# A nanobody against a DsrE family protein, swap by swap

The nanobody covered a mostly helical surface of its target, a DsrE family protein from Candidatus Sysuiplasma superficiale. Two helical stretches presented alanine, leucine, methionine and aromatic side chains, bordered by polar residues and a lysine-bearing loop.

Target sequence: MMCLADVEGKKLLIVMTTGPEDPEKTYAPFYTAALSAAMEVDTSMYFLMHAPKLLKNGSAEQVKLKKGGTLKQFINMALEGGVKFYACEESLRSLCEIDPADVIEGVKIVGSSTLADLALEADSVLSF

Starting nanobody: EVQLVESGGGLVQAGGSLRLSCVASGISFYYRAMAWYRQPPGNERDWVATILGDVITYADSVKGRFTVSRDNAKNTLYLQMNSLEPEDTATYYCWDFGNDIWGQGTLVTVSS

Structure prediction before any mutation:
Amino acid sequence: MMCLADVEGKKLLIVMTTGPEDPEKTYAPFYTAALSAAMEVDTSMYFLMHAPKLLKNGSAEQVKLKKGGTLKQFINMALEGGVKFYACEESLRSLCEIDPADVIEGVKIVGSSTLADLALEADSVLSF
Amino acid sequence: EVQLVESGGGLVQAGGSLRLSCVASGISFYYRAMAWYRQPPGNERDWVATILGDVITYADSVKGRFTVSRDNAKNTLYLQMNSLEPEDTATYYCWDFGNDIWGQGTLVTVSS
């Protein structure tokens, strides 16, 4: 039987490709990441394609949830819990058309080689 | 089975304080995101605060006035509400993200 202590020190990568188009689907990966970090798993989220749109200053506050509140509450929970955020530079510039200076604090802007490195070092990879 | 029961609501004058409790059975609070929400009369449910592990986040409208805490031995989540305003009048709910379970709510009325 696996107990929660058996996951300490492991590495989890969450790959995000979906932007703000389905608000109820966007919060679950942030909840999952925050939970993982609370269990002392080394947790990273990598945002590419349309997902970096979630990280533009002001955007998460506009993503309203049916139960109340906004996506920002989940992003803050993940960041404050120690989850590492990485945004794909090419996706930001080309697909999202977002200036790196307009990305929320706490996000490292990186290339595809970082995704490969993170994925190869991870004990588990989840994609959303 | 997981059950959530809120208590501690009541009538209080503006500027006053109340402490709400949410008692849970069947879960450990530390490894679950728990939240306080409120629903003002005739309005949509609104997020108040979330706790997961040692991380607590608050809505801007309550930051500095409300404090979340927990007693893991009693499986109880608390919401300390200070400097209450009439706009804080609502039914307050606790919510368990993992099981998508709500309590029945406790009414807080803040009079002028």

Every structure and outcome here reflects a computed view of the interface rather than an experiment. Residues are numbered sequentially along each chain, not by an antibody scheme.

Initially, the binder's CDR2 laid Leu52 against target Ala34, Leu35, Ala38 and Met77. Binder Phe97 in CDR3 met target Tyr31 and Phe74, while binder Tyr37, Trp95 and Trp102 gathered around target Lys67. Each candidate was made from and compared with the reference, meaning the best design so far.

## Binder Tyr97, Asp98 and Ala99

The first candidate put tyrosine in place of Phe97, aspartate in place of Gly98 and alanine in place of Asn99, all in CDR3. Predicted binding was essentially unchanged, and the starting design remained the reference. Tyr97 kept the old ring's contacts and reached target Lys67, while Asp98 hydrogen-bonded to target Tyr31. These additions brought no evident benefit.

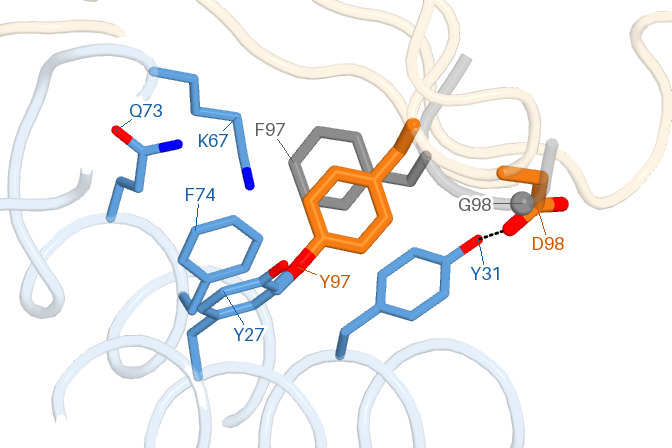
Binder swaps to Tyr97 and Asp98 near target Tyr31, Lys67 and Phe74, with old side chains gray, new ones orange and target residues blue. Here and below, any dashes link polar atoms that lie close in one sampled model; some don't hold up in repeat predictions, and the text doesn't count them.

## Binder Lys30, Arg50, Tyr52 and Leu97

Lysine in place of Tyr30, arginine in place of Thr50, tyrosine in place of Leu52 and leucine in place of Phe97 were predicted to destabilize the complex severely. No reliable pose emerged. Larger side chains at 50 and 52 may have crowded the helices, while Leu97 removed the ring facing target Tyr31 and Phe74.

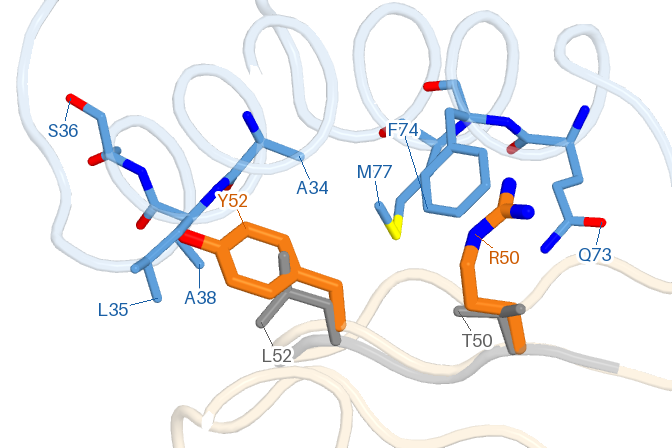
Binder swaps to Tyr52 and Arg50, laid onto the reference pose near target Leu35, Gln73 and Met77.

## Binder Lys55 and Ser57

With lysine in place of Val55 and serine in place of Thr57, binding was predicted to diminish. These CDR2 positions had both rested against target Glu80, and the candidate's placement was now uncertain. Lysine might seem suited to a nearby glutamate, but losing two compact, branched side chains may have mattered more.

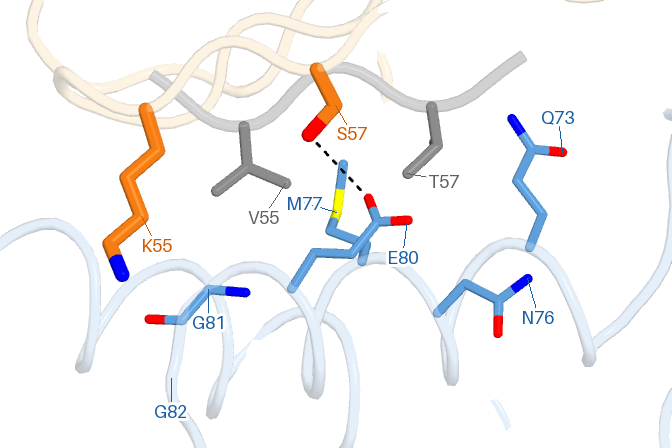
Binder swaps to Lys55 and Ser57 with target Asn76, Glu80 and Gly81.

## Binder Glu52 and Ile98

Glutamate in place of Leu52, together with isoleucine in place of Gly98, was predicted to diminish binding sharply. The nanobody could not be placed with confidence. Gly98 had only grazed the target, whereas Leu52 had occupied its nonpolar patch, so the cost of burying a charge seemed the likelier cause.

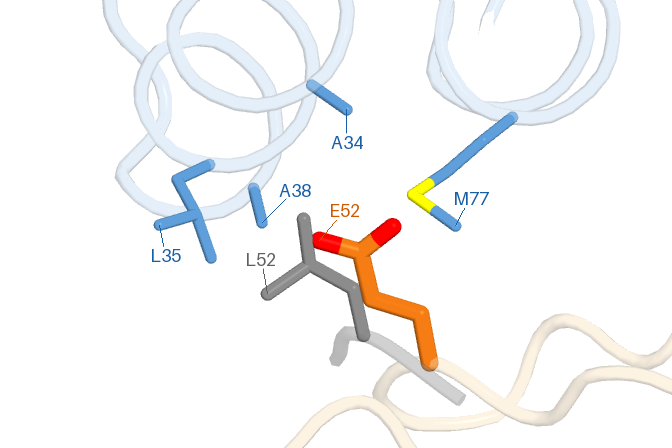
The binder swap to Glu52 with target Ala34, Leu35, Ala38 and Met77.

## Binder Met32, Tyr52 and Ile97

A large destabilization was predicted for methionine in place of Arg32, tyrosine in place of Leu52 and isoleucine in place of Phe97. There was no dependable pose to inspect. Arg32 in CDR1 had lacked a steady contact, so suspicion again fell on a bulky ring at 52, a missing ring at 97, or both.

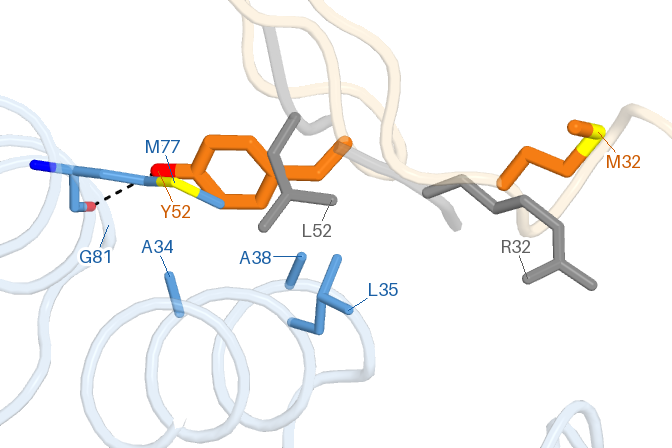
Binder swaps to Tyr52 and Met32 with target Leu35, Ala38 and Met77.

## Binder Met30, Asp52, Arg56 and Ile98

This candidate carried methionine in place of Tyr30, aspartate in place of Leu52, arginine in place of Ile56 and isoleucine in place of Gly98. Predicted binding diminished greatly, and the pose was unresolved. Only Leu52 among the four had been firmly engaged, suggesting again that the nonpolar patch disfavored a carboxylate.

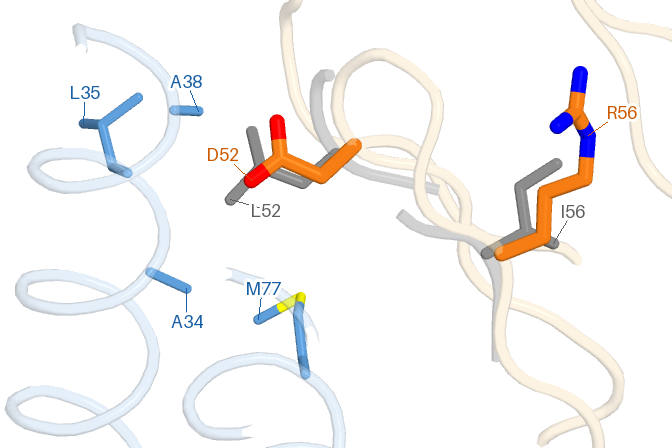
Binder swaps to Asp52 and Arg56, laid onto the reference pose with target Leu35, Ala38 and Met77.

## Binder Arg54 and Val57

Arginine in place of Asp54 and valine in place of Thr57 were predicted to boost binding, and this candidate became the reference. Valine exchanged a hydroxyl for a methyl, keeping target Asn76 and trading Glu80 for the nonpolar Met77. Binder Thr50 also settled against target Met77, and both it and binder Trp47 gained hydrogen bonds to target Gln73. Position 54 had no steady contact before or after, making valine the easier explanation, although the charge reversal may have contributed.

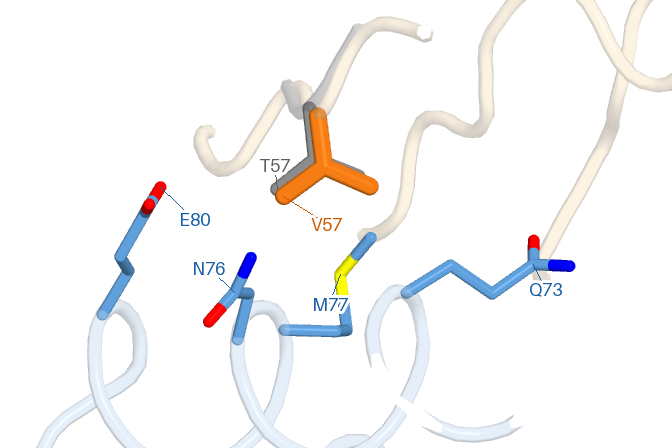
The binder swap to Val57 with target Gln73, Asn76, Met77 and Glu80.

## Binder Val56 and Leu98

Valine in place of Ile56 and leucine in place of Gly98 left predicted stability about level, and neither was kept. Position 56 stayed marginal, while Leu98 leaned on target Tyr31. Binder Tyr37 gained a hydrogen bond to the target's Gly68 backbone, but Leu52 lost target Ala38, so gains and losses may have cancelled.

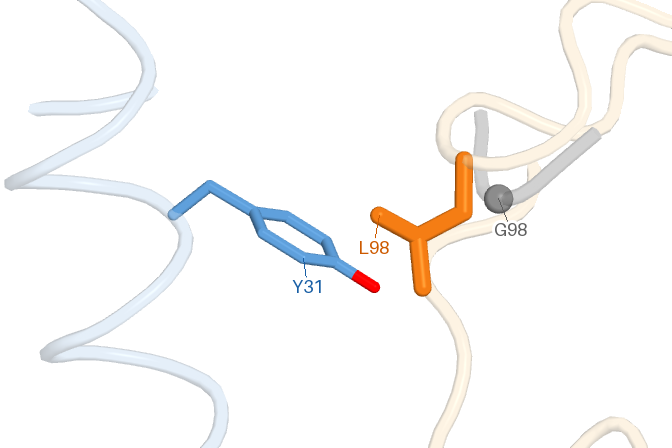
The binder swap to Leu98 beside target Tyr31.

## Binder Phe31, Tyr32 and Met52

Predicted binding held steady with phenylalanine in place of binder Tyr31, tyrosine in place of Arg32 and methionine in place of Leu52, so the reference stood. In CDR1, position 31 released target Ala38 and Met39 as Tyr32 picked up target Leu4 and Leu35. Met52 covered much of leucine's patch, suggesting that a flexible, nonpolar substitute was tolerable.

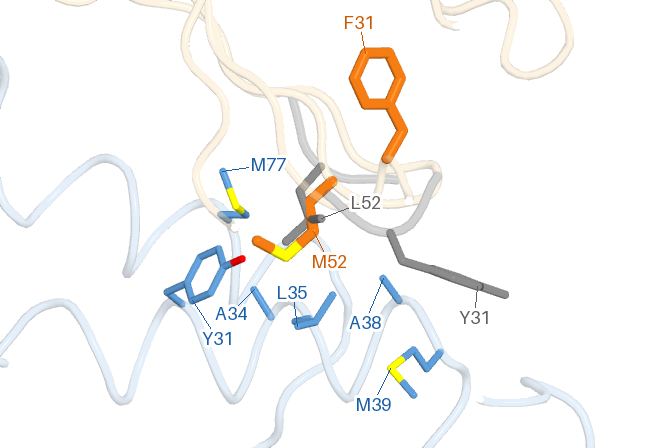
Binder swaps to Met52 and Phe31 with target Leu35, Ala38, Met39 and Met77.

## Binder Ile31 and Arg98

Isoleucine in place of binder Tyr31 and arginine in place of Gly98 were predicted to stabilize the complex, and both were carried forward. Ile31 retained target Ala38 and Met39, and neighboring binder Tyr30 reached target Leu4. Arg98 found no lasting partner, so a better fit of the smaller, aliphatic Ile31 was a plausible reason.

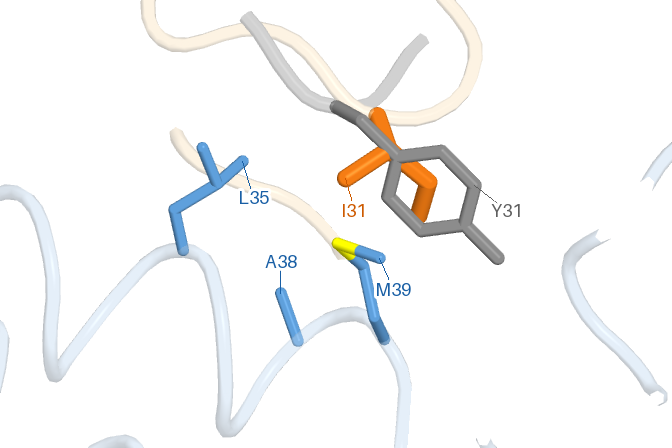
The binder swap to Ile31 with target Leu35, Ala38 and Met39.

## Binder Gln34, Ile55 and Tyr97

Glutamine in place of Met34, isoleucine in place of Val55 and tyrosine in place of Phe97 made little difference to predicted binding and were set aside. Gln34 stayed out of contact, Ile55 added target Ala34, Ala38 and Gly81, and Tyr97 traded target Phe74 for Tyr27. Binder Arg54 gained hydrogen bonds to the target backbone, but those from Trp47 and Thr50 to target Gln73 disappeared, perhaps offsetting the gains.

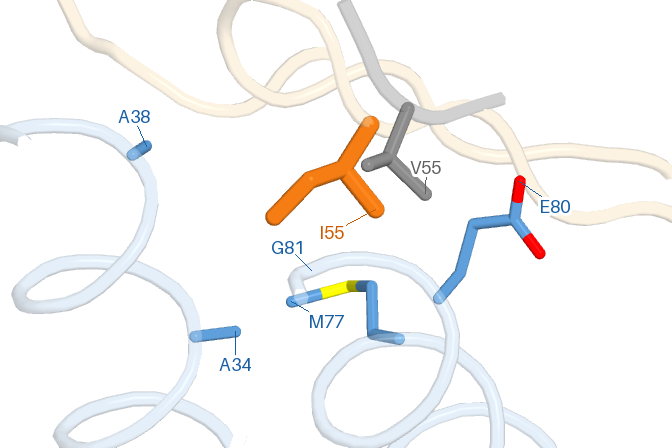
The binder swap to Ile55 with target Ala34, Ala38, Met77 and Gly81.

## Binder Asn33 and Thr57

With asparagine in place of Ala33 and threonine in place of Val57, the complex was predicted to be strongly destabilized. Ala33 had sat against target Tyr31; asparagine lost that contact, and binder Tyr30 and Ile31 lost theirs too. Thr57 gave up target Asn76 and Met77 for Glu80. The larger, polar Asn33 may have lifted CDR1 away, compounding the reversion at 57.

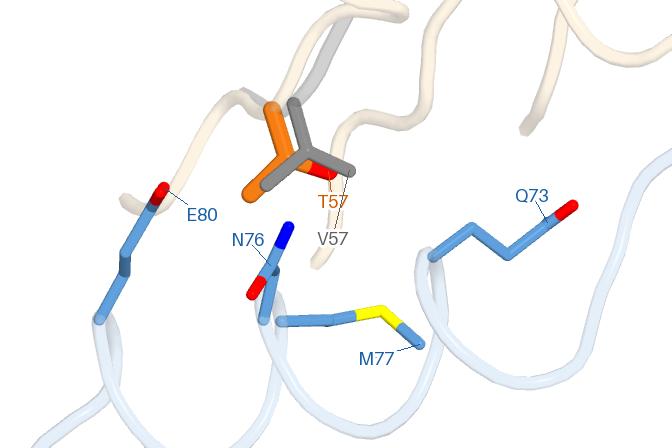
The binder swap to Thr57 with target Asn76, Met77 and Glu80.

## Binder Trp31, Ser55, Asp95 and Met97

Next came tryptophan in place of Ile31, serine in place of Val55, aspartate in place of Trp95 and methionine in place of Phe97. Together they were predicted to diminish binding greatly. Trp31 kept isoleucine's partners, but Ser55 only brushed the helix, Met97 lost target Tyr31, and the hydrogen bonds to target Gln73 vanished. Asp95 formed a salt bridge with target Lys67 as binder Asp100 lost its own, apparently poor compensation for the missing nonpolar surface.

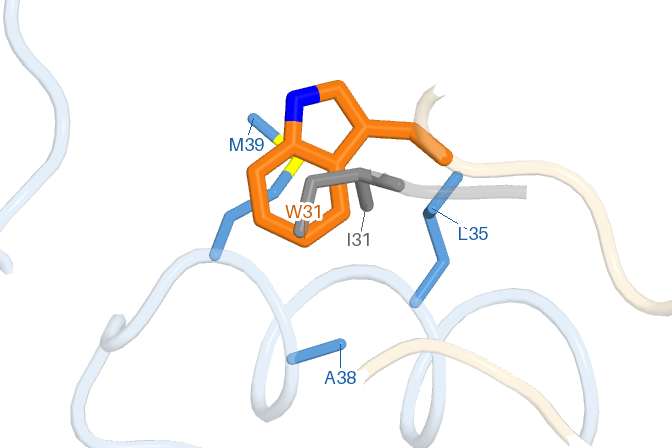
The binder swap to Trp31 with target Leu35, Ala38 and Met39.

## Binder Ile55, Glu58 and Gly98

A boost in binding was predicted for isoleucine in place of Val55, glutamate in place of Tyr58 and glycine in place of Arg98, giving a new reference. Ile55 kept target Met77 and Glu80 and extended to Ala34 and Gly81, although binder Tyr30 left target Leu4. Positions 58 and 98 had no steady contacts either way, so isoleucine's extra carbon offered the most visible explanation.

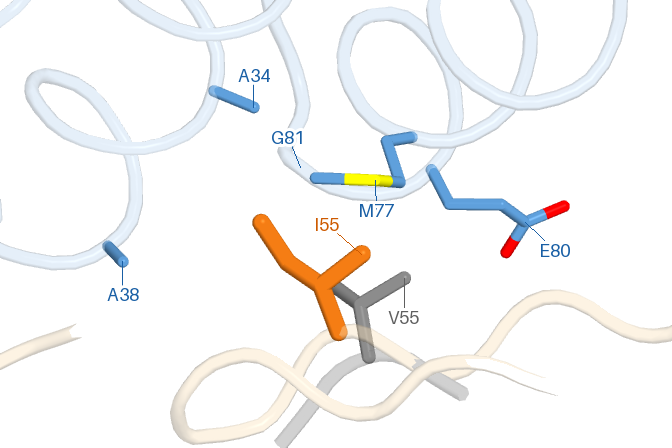
The binder swap to Ile55 with target Ala34, Met77, Glu80 and Gly81.

## Binder Tyr29, Gln34, Tyr97 and Asn100

Tyrosine in place of Phe29, glutamine in place of Met34, tyrosine in place of Phe97 and asparagine in place of Asp100 were predicted to stabilize the complex, and all entered the reference. Tyr97 retained target Tyr31 and Phe74 and added Lys67, whose salt bridge to binder position 100 was lost. Binder Arg54 hydrogen-bonded to the backbone of target Ala37 and Gly81, and Ile55 reached target Ala38.

Binder Tyr29 and Gln34 made no steady contact. Since Gln34, Ile55 and Tyr97 had earlier been neutral together, any benefit from them seemed to depend on the surrounding sequence.

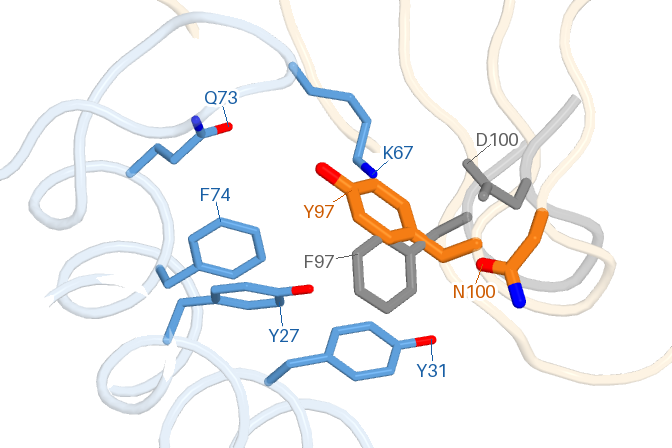
Binder swaps to Tyr97 and Asn100 with target Tyr31, Lys67 and Phe74.

## Binder Pro52 and Val56

Predicted binding diminished steeply with proline in place of Leu52 and valine in place of Ile56. No trustworthy pose remained. Val56 had been tolerated before, which pointed to proline: it lacks leucine's reach toward the helices and may have distorted CDR2.

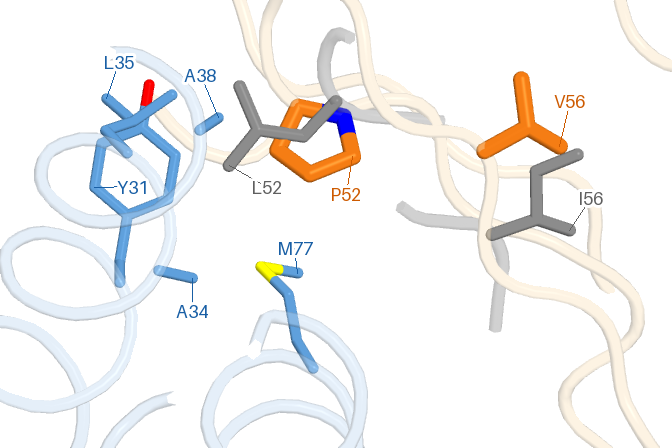
Binder swaps to Pro52 and Val56 with target Ala34, Leu35, Ala38 and Met77.

## Binder Arg52 and Phe95

Arginine in place of Leu52 and phenylalanine in place of Trp95 were predicted to destabilize the complex severely. The binding geometry was uncertain. Arginine's long, charged side chain probably suited the nonpolar patch badly, though a smaller ring beside target Lys67 could also have cost something.

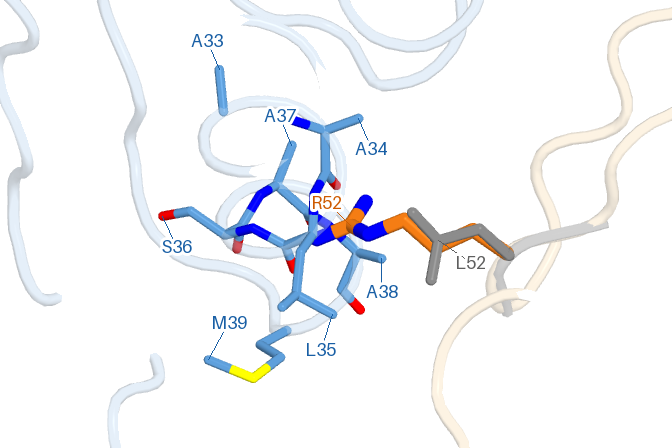
The binder swap to Arg52, laid onto the reference pose near target Ala34, Leu35 and Ala38.

## The resulting design and the target's preferences

The best design was the candidate that introduced Tyr29, Gln34, Tyr97 and Asn100, having inherited Ile31, Arg54, Ile55, Val57 and Glu58. Its interface was modelled confidently, and its swaps together were predicted to boost binding greatly over the start.

Final sequence: EVQLVESGGGLVQAGGSLRLSCVASGISYYIRAQAWYRQPPGNERDWVATILGRIIVEADSVKGRFTVSRDNAKNTLYLQMNSLEPEDTATYYCWDYGNNIWGQGTLVTVSS

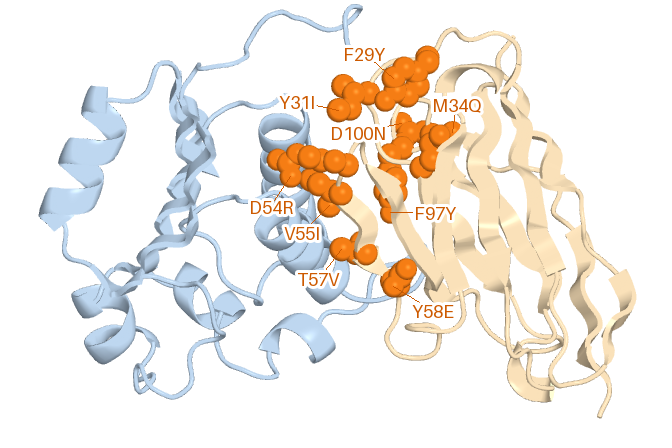
The final complex, with the target pale blue, the binder pale orange and side chains that differ from the start as orange spheres.

Because swaps always came in groups, preferences at single positions remain inferences. Above all, the predictions favored nonpolar coverage of the target's helices: leucine at binder position 52, with methionine apparently tolerated, supported by isoleucine at 31 and 55 and valine at 57. They also favored a small alanine at binder position 33 against target Tyr31, phenylalanine or tyrosine at 97, and the binder's aromatic Tyr37, Trp95 and Trp102 around target Lys67.

Polar contacts lay around this core. In the final model, binder Trp47 hydrogen-bonded to target Gln73, while binder Arg54 engaged the target backbone and formed a salt bridge with target Glu40.

The predictions disfavored candidates with a charge, tyrosine or proline at binder position 52, asparagine at 33, polar replacements at 55 or 57, or no ring at 97, as well as those that gave up Trp95. They favored keeping this nonpolar and aromatic core intact and building polar contacts around it.